Antibody Fv edits against a Chloroflexota HicB-like antitoxin

The starting design is an antibody Fv that sets its heavy chain (HC) loops against the acidic helices of a HicB-like antitoxin domain-containing protein from Chloroflexota. Its light chain (LC) loops rest on neighboring strands and loops. All structures here are computed, and every binding outcome is a prediction drawn from a modeled interface rather than a measurement.

Target sequence: MTFSGVRARKAMTDDERERLIQEIVARPYRKVISGDDMEGYLAEAPELPGCVTAGATVDEALEMLRDAMEGWIECALAAGDPIPEPEATCA

Starting design: VH: DVQLVESGGGLVQPGGSRKLSCAASGFSFRRYFLHWVRQAPEMGLEWVAYISKSRSKTYYGDTVKGRFTISRDNPKNTLFLQMTSLRSEDTAMYYCARILRIGGIYSRALGYWGQGTSVTVSS VL: NIMLTQSPSSLAVSAGERVTMSCKSTQSLGLVGLFKNLLAWYQQKPGQSPKLLIYWASTRASGVPDRFTGSGSGTDFTLTINSVQPEDLAVYYCHQSLKQPTFGGGTKLEIK

In silico complex, binder last:
């Protein structure tokens, strides 16, 4: 990845990486929540394979899912792996 | 290397207050959930609190809810625990801990621990 | 809250012996679809901080010797040390993170 105006640098800074992660995670990925208050809640982003987490409440599960998605994206960026795009809804 | 160093413990009177600090290094501090766990003398481990990356979500154990406040200063890589209305049963070693991160899935296990700081609540 | 009960509370064995210890929860720690049990094991040697041994019930943390094995699912979990070494003298705690985190009461392992 190249950063504008920094031709000699091949690696992202921490700030550049965080900005990119936040940009990607803000894309309209599907989020699936299932479960109940008795057993807890599962949260997953099916477009990001293996991106699954859990929480005791829906709100906690969603927060944990956002964090898991950020980690998924960070690992993919570090490995140079492609990051799936969210599924288009009307194209 | 991941390092977590707690400080701010000591002797305090019942009903008093104390603020603990945990200085972190060796990882991107702002990207991790952080926990406090305590251990009373010759007793088991008790989870105290954790705080989300954004500082907007805090969670507390039932025994400390309403008396303790967890916070973080991301620019300074420091986690805090503000304790108020302290009781004798709050006497413990207080540990700062970070979750273990495995690829894109958090394990929710506490992979890294500090050495602890001791708080003694006694008249 | 989910309570964790560990047994036995203490035990003593000779070096080289096989040890098992139990952790039972009041509620299943595995969610349908998650395919993981949110149960971890920690070792705390005298005068030291806890150290993560096992997460997701059966996955060893980095650097943990393969003599440590976690097993079980749902509500019943076991930590096994296949051939106990003198340095394994510690208290072992189980820990769940499905809901508000809780720890078991610990199992103290002594070497005769």
């Amino acid at each position: 990845m190249t950063f504008s105006g920094v031709r000699a640098r091949k690696a992202m800074t921490d700030d550049e990486r965080e900005r990119l992660i936040q940009e990607i995670v803000a894309r309209p990925y599907r989020k699936v929540i299932s479960g109940d208050d008795m057993e807890g809640y599962l949260a997953e982003a099916p477009e990001l394979p293996g991106c699954v987490t859990a929480g005791a409440t829906v709100d906690e599960a969603l927060e944990m899912l956002r964090d898991a998605m950020e980690g998924w994206i960070e690992c993919a960026l570090a490995a140079g792996d492609p990051i799936p795009e969210p599924e288009a809804t009307c194209a | 290397d991941v390092q977590l160093v707690e400080s701010g413990g000591g002797l305090v009177q019942p009903g008093g207050s104390r603020k603990l600090s945990c200085a972190a290094s060796g990882f991107s501090f702002r990207r991790y959930f952080l926990h406090w766990v305590r251990q009373a003398p010759e007793m088991g481990l008790e989870w105290v609190a954790y705080i989300s990356k954004s500082r907007s979500k805090t969670y507390y154990g039932d025994t400390v809810k309403g008396r303790f406040t967890i916070s973080r200063d991301n620019p300074k890589n420091t986690l805090f625990l503000q304790m108020t209305s302290l009781r004798s049963e709050d006497t413990a070693m207080y540990y700062c801990a970070r979750i273990l991160r495995i690829g894109g899935i958090y394990s929710r296990a506490l992979g890294y621990w500090g050495q602890g700081t001791s708080v003694t609540v006694s008249s | 809250n989910i309570m964790l009960t560990q047994s036995p509370s203490s035990l003593a064995v000779s070096a080289g012996e096989r040890v098992t210890m139990s952790c039972k929860s009041t509620q299943s720690l595995g969610l349908v679809g998650l395919f993981k049990n949110l149960l971890a094991w920690y070792q705390q040697k005298p005068g030291q901080s806890p150290k993560l041994l096992i997460y997701w019930a059966s996955t060893r943390a980095s650097g943990v010797p393969d003599r440590f094995t976690g097993s079980g699912s749902g509500t019943d979990f076991t930590l096994t040390i296949n051939s106990v070494q003198p340095e394994d003298l510690a208290v072992y705690y189980c820990h769940q993170s499905l809901k508000q985190p809780t720890f078991g009461g610990g199992t103290k392992l002594e070497i005769k």

Numbering is sequential along each chain, and residues without an HC or LC label belong to the target. HC R30, R31, K53, R101 and R108 form salt bridges with target carboxylates, HC F33 and Y50 lie against target M64, and LC L31 and L34 meet target L42.

The first candidate changes HC S to G at position 56, HC Y to Q at position 106 and LC K to E at position 99. Of the old residues, only LC K99 makes lasting contact, hydrogen bonding to the D37 and M38 backbone and touching A56. Predicted binding is about the same, so the starting design remains the parent sequence. LC E99 loses those contacts and HC Q106 grazes M64 and D67. The pose shifts, bringing LC L31 against A54, G55 and A56, which may compensate.

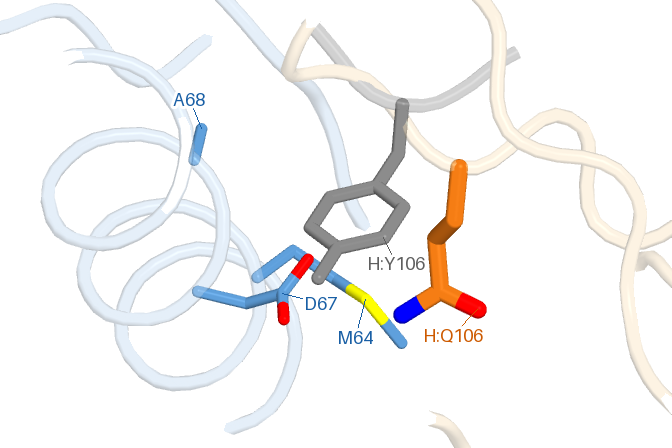
HC Y to Q at position 106 near M64, D67 and A68, with the old side chain gray, the new one orange and target residues blue. Each close-up shows one of several predicted models, with close polar atoms joined by dashes; the text follows the consensus of the predictions, so the two can differ.

Next comes HC G to T at position 104, where glycine brushes A68, G71, W72 and C75. The candidate is predicted to bind about as tightly and is not kept. Threonine fits against W72 and C75, apparently to little benefit.

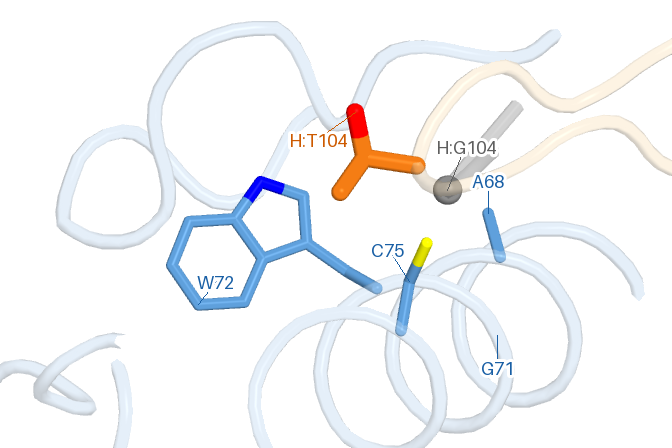
HC G to T at position 104, with A68, G71, W72 and C75.

Three HC edits come together: R to Y at position 31, G to R at position 103 and Y to Q at position 106. HC R31 pairs with E18 and E74 near the like-charged R17, HC G103 grazes G71 and C75, and HC Y106 has no stable partner. This candidate is predicted to bind more tightly and becomes the parent sequence. HC Y31 rests on E18 and Q22, and HC Q106 bonds backbone to backbone with V52. HC R103 lies along W72, C75 and A76 and pairs with D81. Arginine's long stem and charged tip plausibly suit that patch, but no edit is isolated.

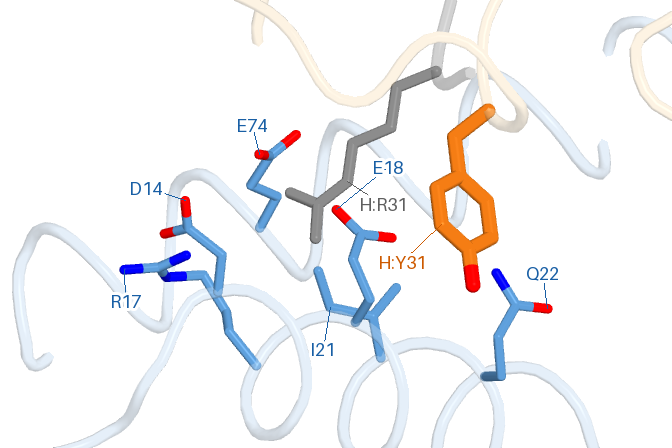
HC R to Y at position 31, with R17, E18, Q22 and E74.

Another candidate changes HC R to N at position 101 and HC G to E at position 104. The arginine forms salt bridges with D67 and E74, while the glycine skims G50, C51, V52 and W72. The pair is predicted to bind far more weakly and is dropped. No reliable pose emerges, though removing a positive charge and adding a negative one probably suits this acidic surface poorly.

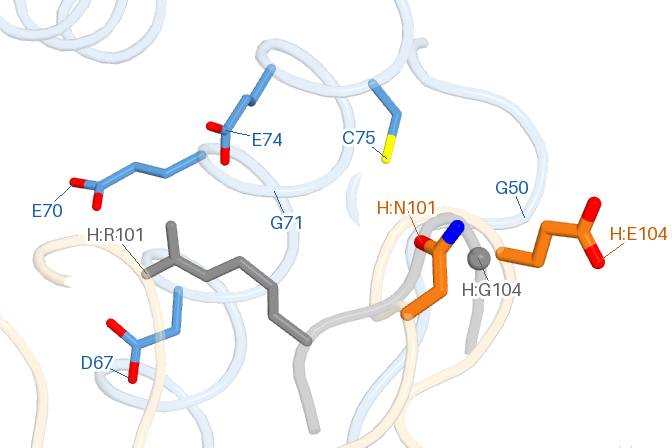
HC R to N at position 101 and G to E at position 104, with G50, D67 and E74.

The next HC edits are F to Y at position 33, K to H at position 53 and Y to N at position 59. The phenylalanine covers E63, M64 and D67, the lysine pairs with E70, and the tyrosine touches E60. Predicted to bind more weakly, the candidate is set aside. Its placement is uncertain, so lost charge and altered aromatic packing are only possible causes.

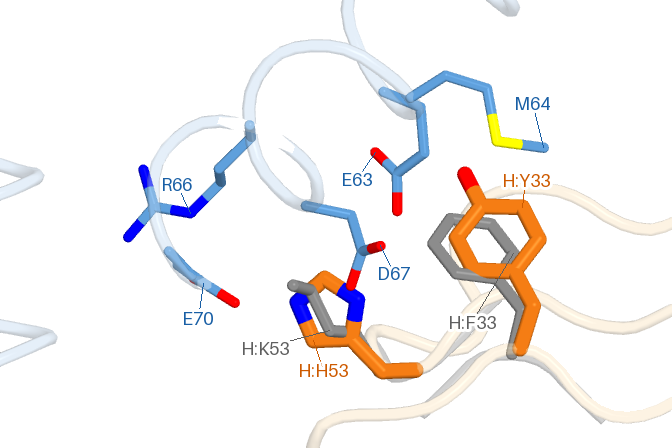
HC K to H at position 53 and F to Y at position 33, overlaid on the parent's pose near E63, M64, D67 and E70.

A reversion, HC Y to R at position 31, accompanies LC L to W at position 38. The tyrosine lies on E18 and Q22, and the leucine just reaches A54. The result is predicted to bind far more tightly and becomes the parent sequence. HC R31 forms salt bridges with D14, E18 and E74, HC R30 gains them with D14 and D15, and LC W38 covers T53 and A54. Both charge pairing and the larger ring may contribute.

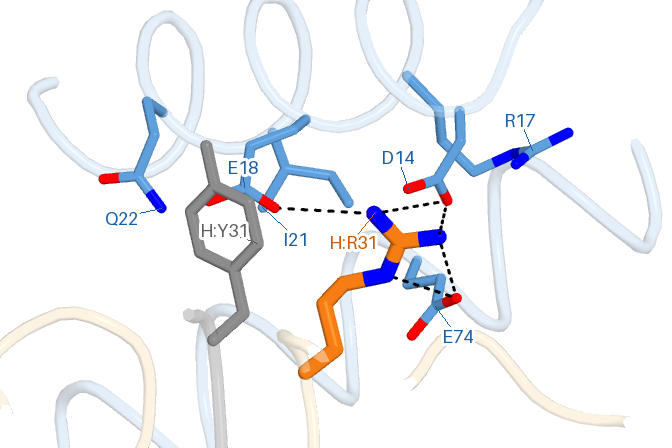
HC Y to R at position 31, with D14, E18, Q22 and E74.

HC R to K at position 30 is paired with HC G to I at position 104. The arginine engages the D14 and D15 carboxylates and the D14 backbone, while the glycine lightly meets G71, W72 and C75. This candidate is predicted to bind far more weakly and is discarded. HC K30 retains only packing with E18, HC I104 meets G50, and HC I105 leaves C51 and A68. Lost salt bridges, a disturbed loop or both could be responsible.

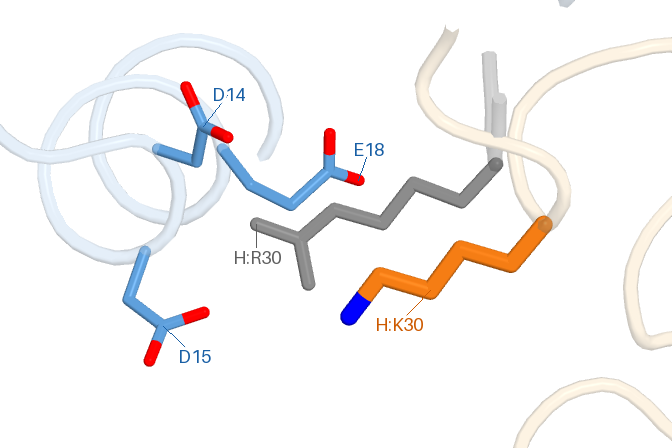
HC R to K at position 30, with D14, D15 and E18.

Two edits face E63: HC S to L at position 52 and HC Y to V at position 59. The serine grazes that glutamate and the tyrosine hydrogen bonds to it. The parent sequence stays, as the candidate is predicted to bind more weakly. Leucine contacts E63 and M64, valine finds no partner, and HC R30 and R31 lose their salt bridges to target D14. Nonpolar side chains probably serve E63 less well than hydroxyls.

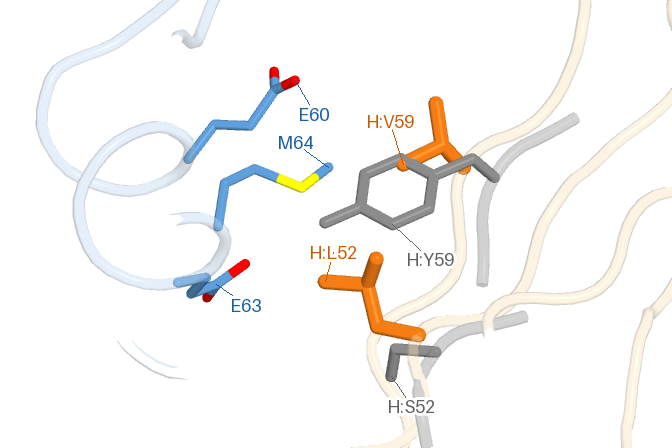
HC S to L at position 52 and Y to V at position 59, with E60, E63 and M64.

LC G to V at position 33 replaces a glycine with no lasting target contact. The candidate is predicted to bind more weakly and is not retained. Valine reaches L42, while HC R31 loses its salt bridge to D14. The local contacts do not explain the result, though the loop may need glycine's flexibility.

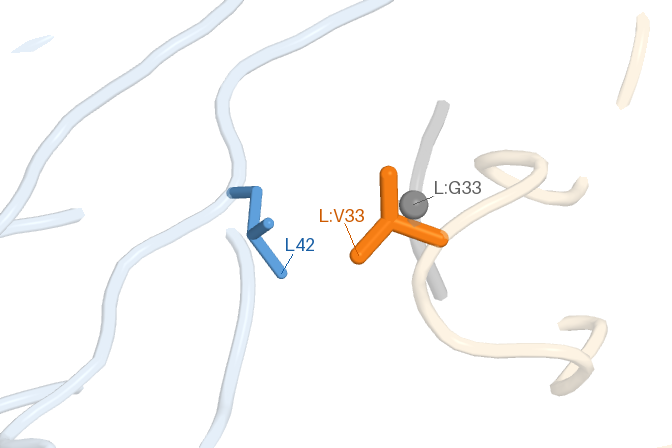
LC G to V at position 33, with L42.

HC S to T at position 54 also alters a residue without a stable partner. Predicted binding is essentially unchanged, and the parent sequence stands. Threonine likewise stays clear of the target, which likely explains the indifference.

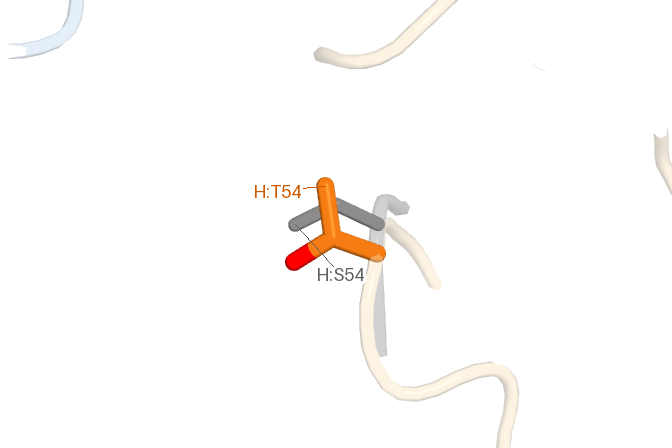
HC S to T at position 54, with no target residue near enough to draw.

HC R to K at position 108 replaces an arginine that hydrogen bonds to the A54 backbone and leans on M64. This candidate is predicted to bind more tightly and takes over as the parent sequence. Lysine makes the same contacts and HC Y59 loses its bond to E63, so the contacts leave the gain unexplained.

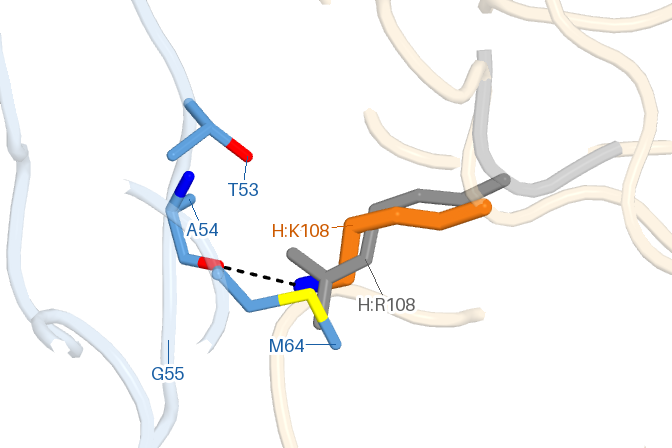
HC R to K at position 108, with T53, A54, G55 and M64.

On the LC, L to Q at position 98 joins K to N at position 99. The leucine skims E39, A54, G55 and A56, and the lysine bonds to the D37 and M38 backbone. The candidate is predicted to bind more weakly, and neither edit is kept. Glutamine adds bonds to the E39 and G55 backbone, while asparagine holds M38 but loses D37. The new bonds may not repay the cost of taking polar groups out of water.

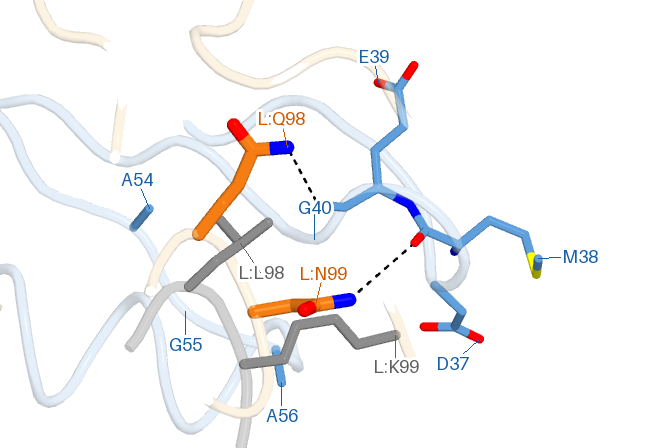
LC L to Q at position 98 and K to N at position 99, with D37, M38, E39 and G55.

Another combination is HC R to T at position 55, HC R to L at position 101 and LC K to H at position 99. The arginines pair with E63 and D67 respectively, and the lysine bonds to the D37 and M38 backbone. Predicted to bind far more weakly, it is dropped. Both HC positions lose contact, and histidine only touches A56. The combined loss of positive charge is the likely cause.

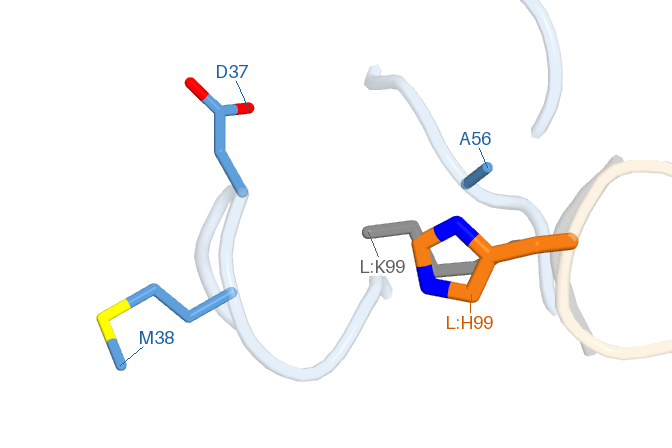
LC K to H at position 99, with D37, M38 and A56.

HC I to L at position 105 changes a side chain nestled against C51, A68 and W72. The candidate is predicted to bind more weakly, so isoleucine stays. Leucine touches G50 instead, suggesting that isoleucine's shape matters more than the polar contacts HC R101 and Q106 gain.

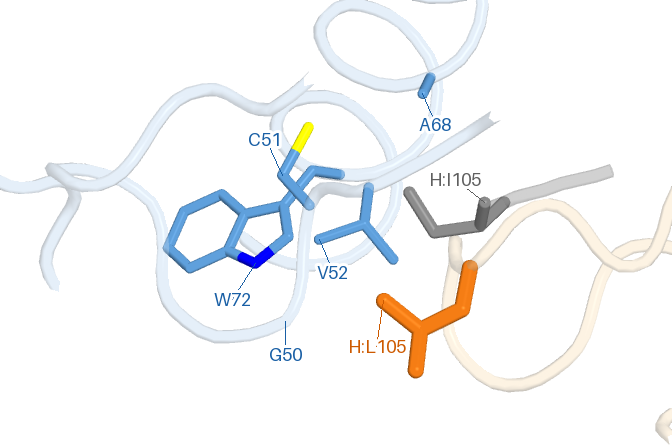
HC I to L at position 105, with G50, C51, A68 and W72.

HC Y to T at position 50 removes a tyrosine that hydrogen bonds to E60 and rests on M64. This candidate is predicted to bind far more weakly and is not adopted. Threonine appears too short to reach either partner, and HC I105 also slips off C51 and A68.

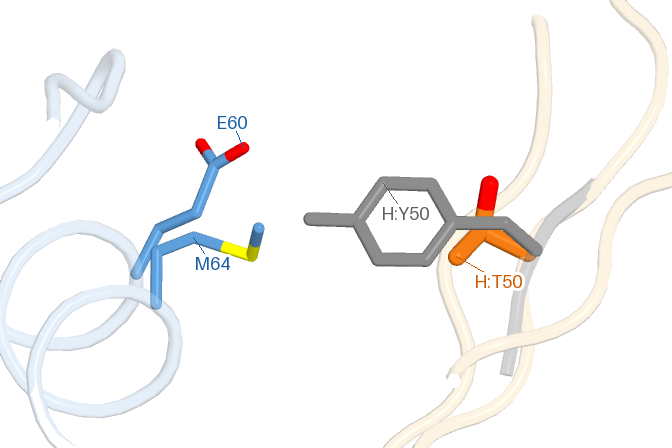
HC Y to T at position 50, with E60 and M64.

The best design overall carries HC G to R at position 103, HC Y to Q at position 106, HC R to K at position 108 and LC L to W at position 38. It is predicted to bind far more tightly than the start, with a confidently modeled interface.

Final design: VH: DVQLVESGGGLVQPGGSRKLSCAASGFSFRRYFLHWVRQAPEMGLEWVAYISKSRSKTYYGDTVKGRFTISRDNPKNTLFLQMTSLRSEDTAMYYCARILRIRGIQSKALGYWGQGTSVTVSS VL: NIMLTQSPSSLAVSAGERVTMSCKSTQSLGLVGLFKNWLAWYQQKPGQSPKLLIYWASTRASGVPDRFTGSGSGTDFTLTINSVQPEDLAVYYCHQSLKQPTFGGGTKLEIK

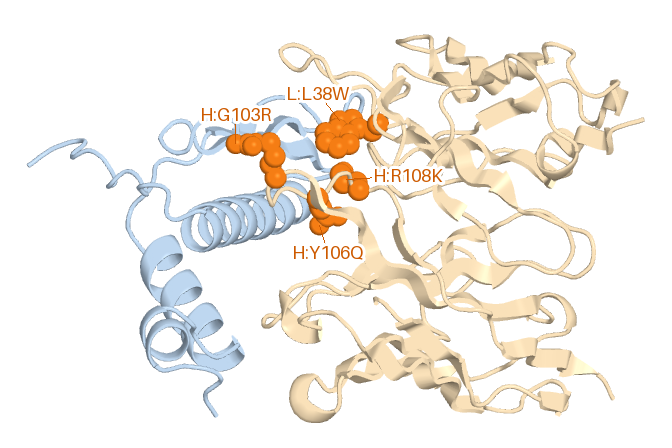
The final complex, with the target pale blue, the binder pale orange and side chains that differ from the start as orange spheres.

The predictions favor positive side chains facing the acidic helices: HC R30 at D14 and D15, HC R31 at E18 and E74, and HC K53, R55 and R101 around target E63, D67 and E70. Support for these comes from contacts and combined edits. Single edits more directly favor tyrosine at HC 50 for E60 and M64, isoleucine at HC 105 for C51, A68 and W72, lysine at HC 108 and glycine at LC 33.

On the strands, the favored design places hydrophobic LC L31, L34 and W38 over target L42 and V52 through A54. HC F33 covers M64, while HC S52 and HC Q106 hydrogen bond to E63 and D67. HC R103 has no steady final contact, so its role is uncertain. The predictions generally disfavor stripping positive charge from the HC loops, shrinking interface tyrosines and replacing hydroxyls near E63 with nonpolar groups. HC 104 tolerates threonine, whereas glutamate and isoleucine there appear only in combinations predicted to bind far more weakly.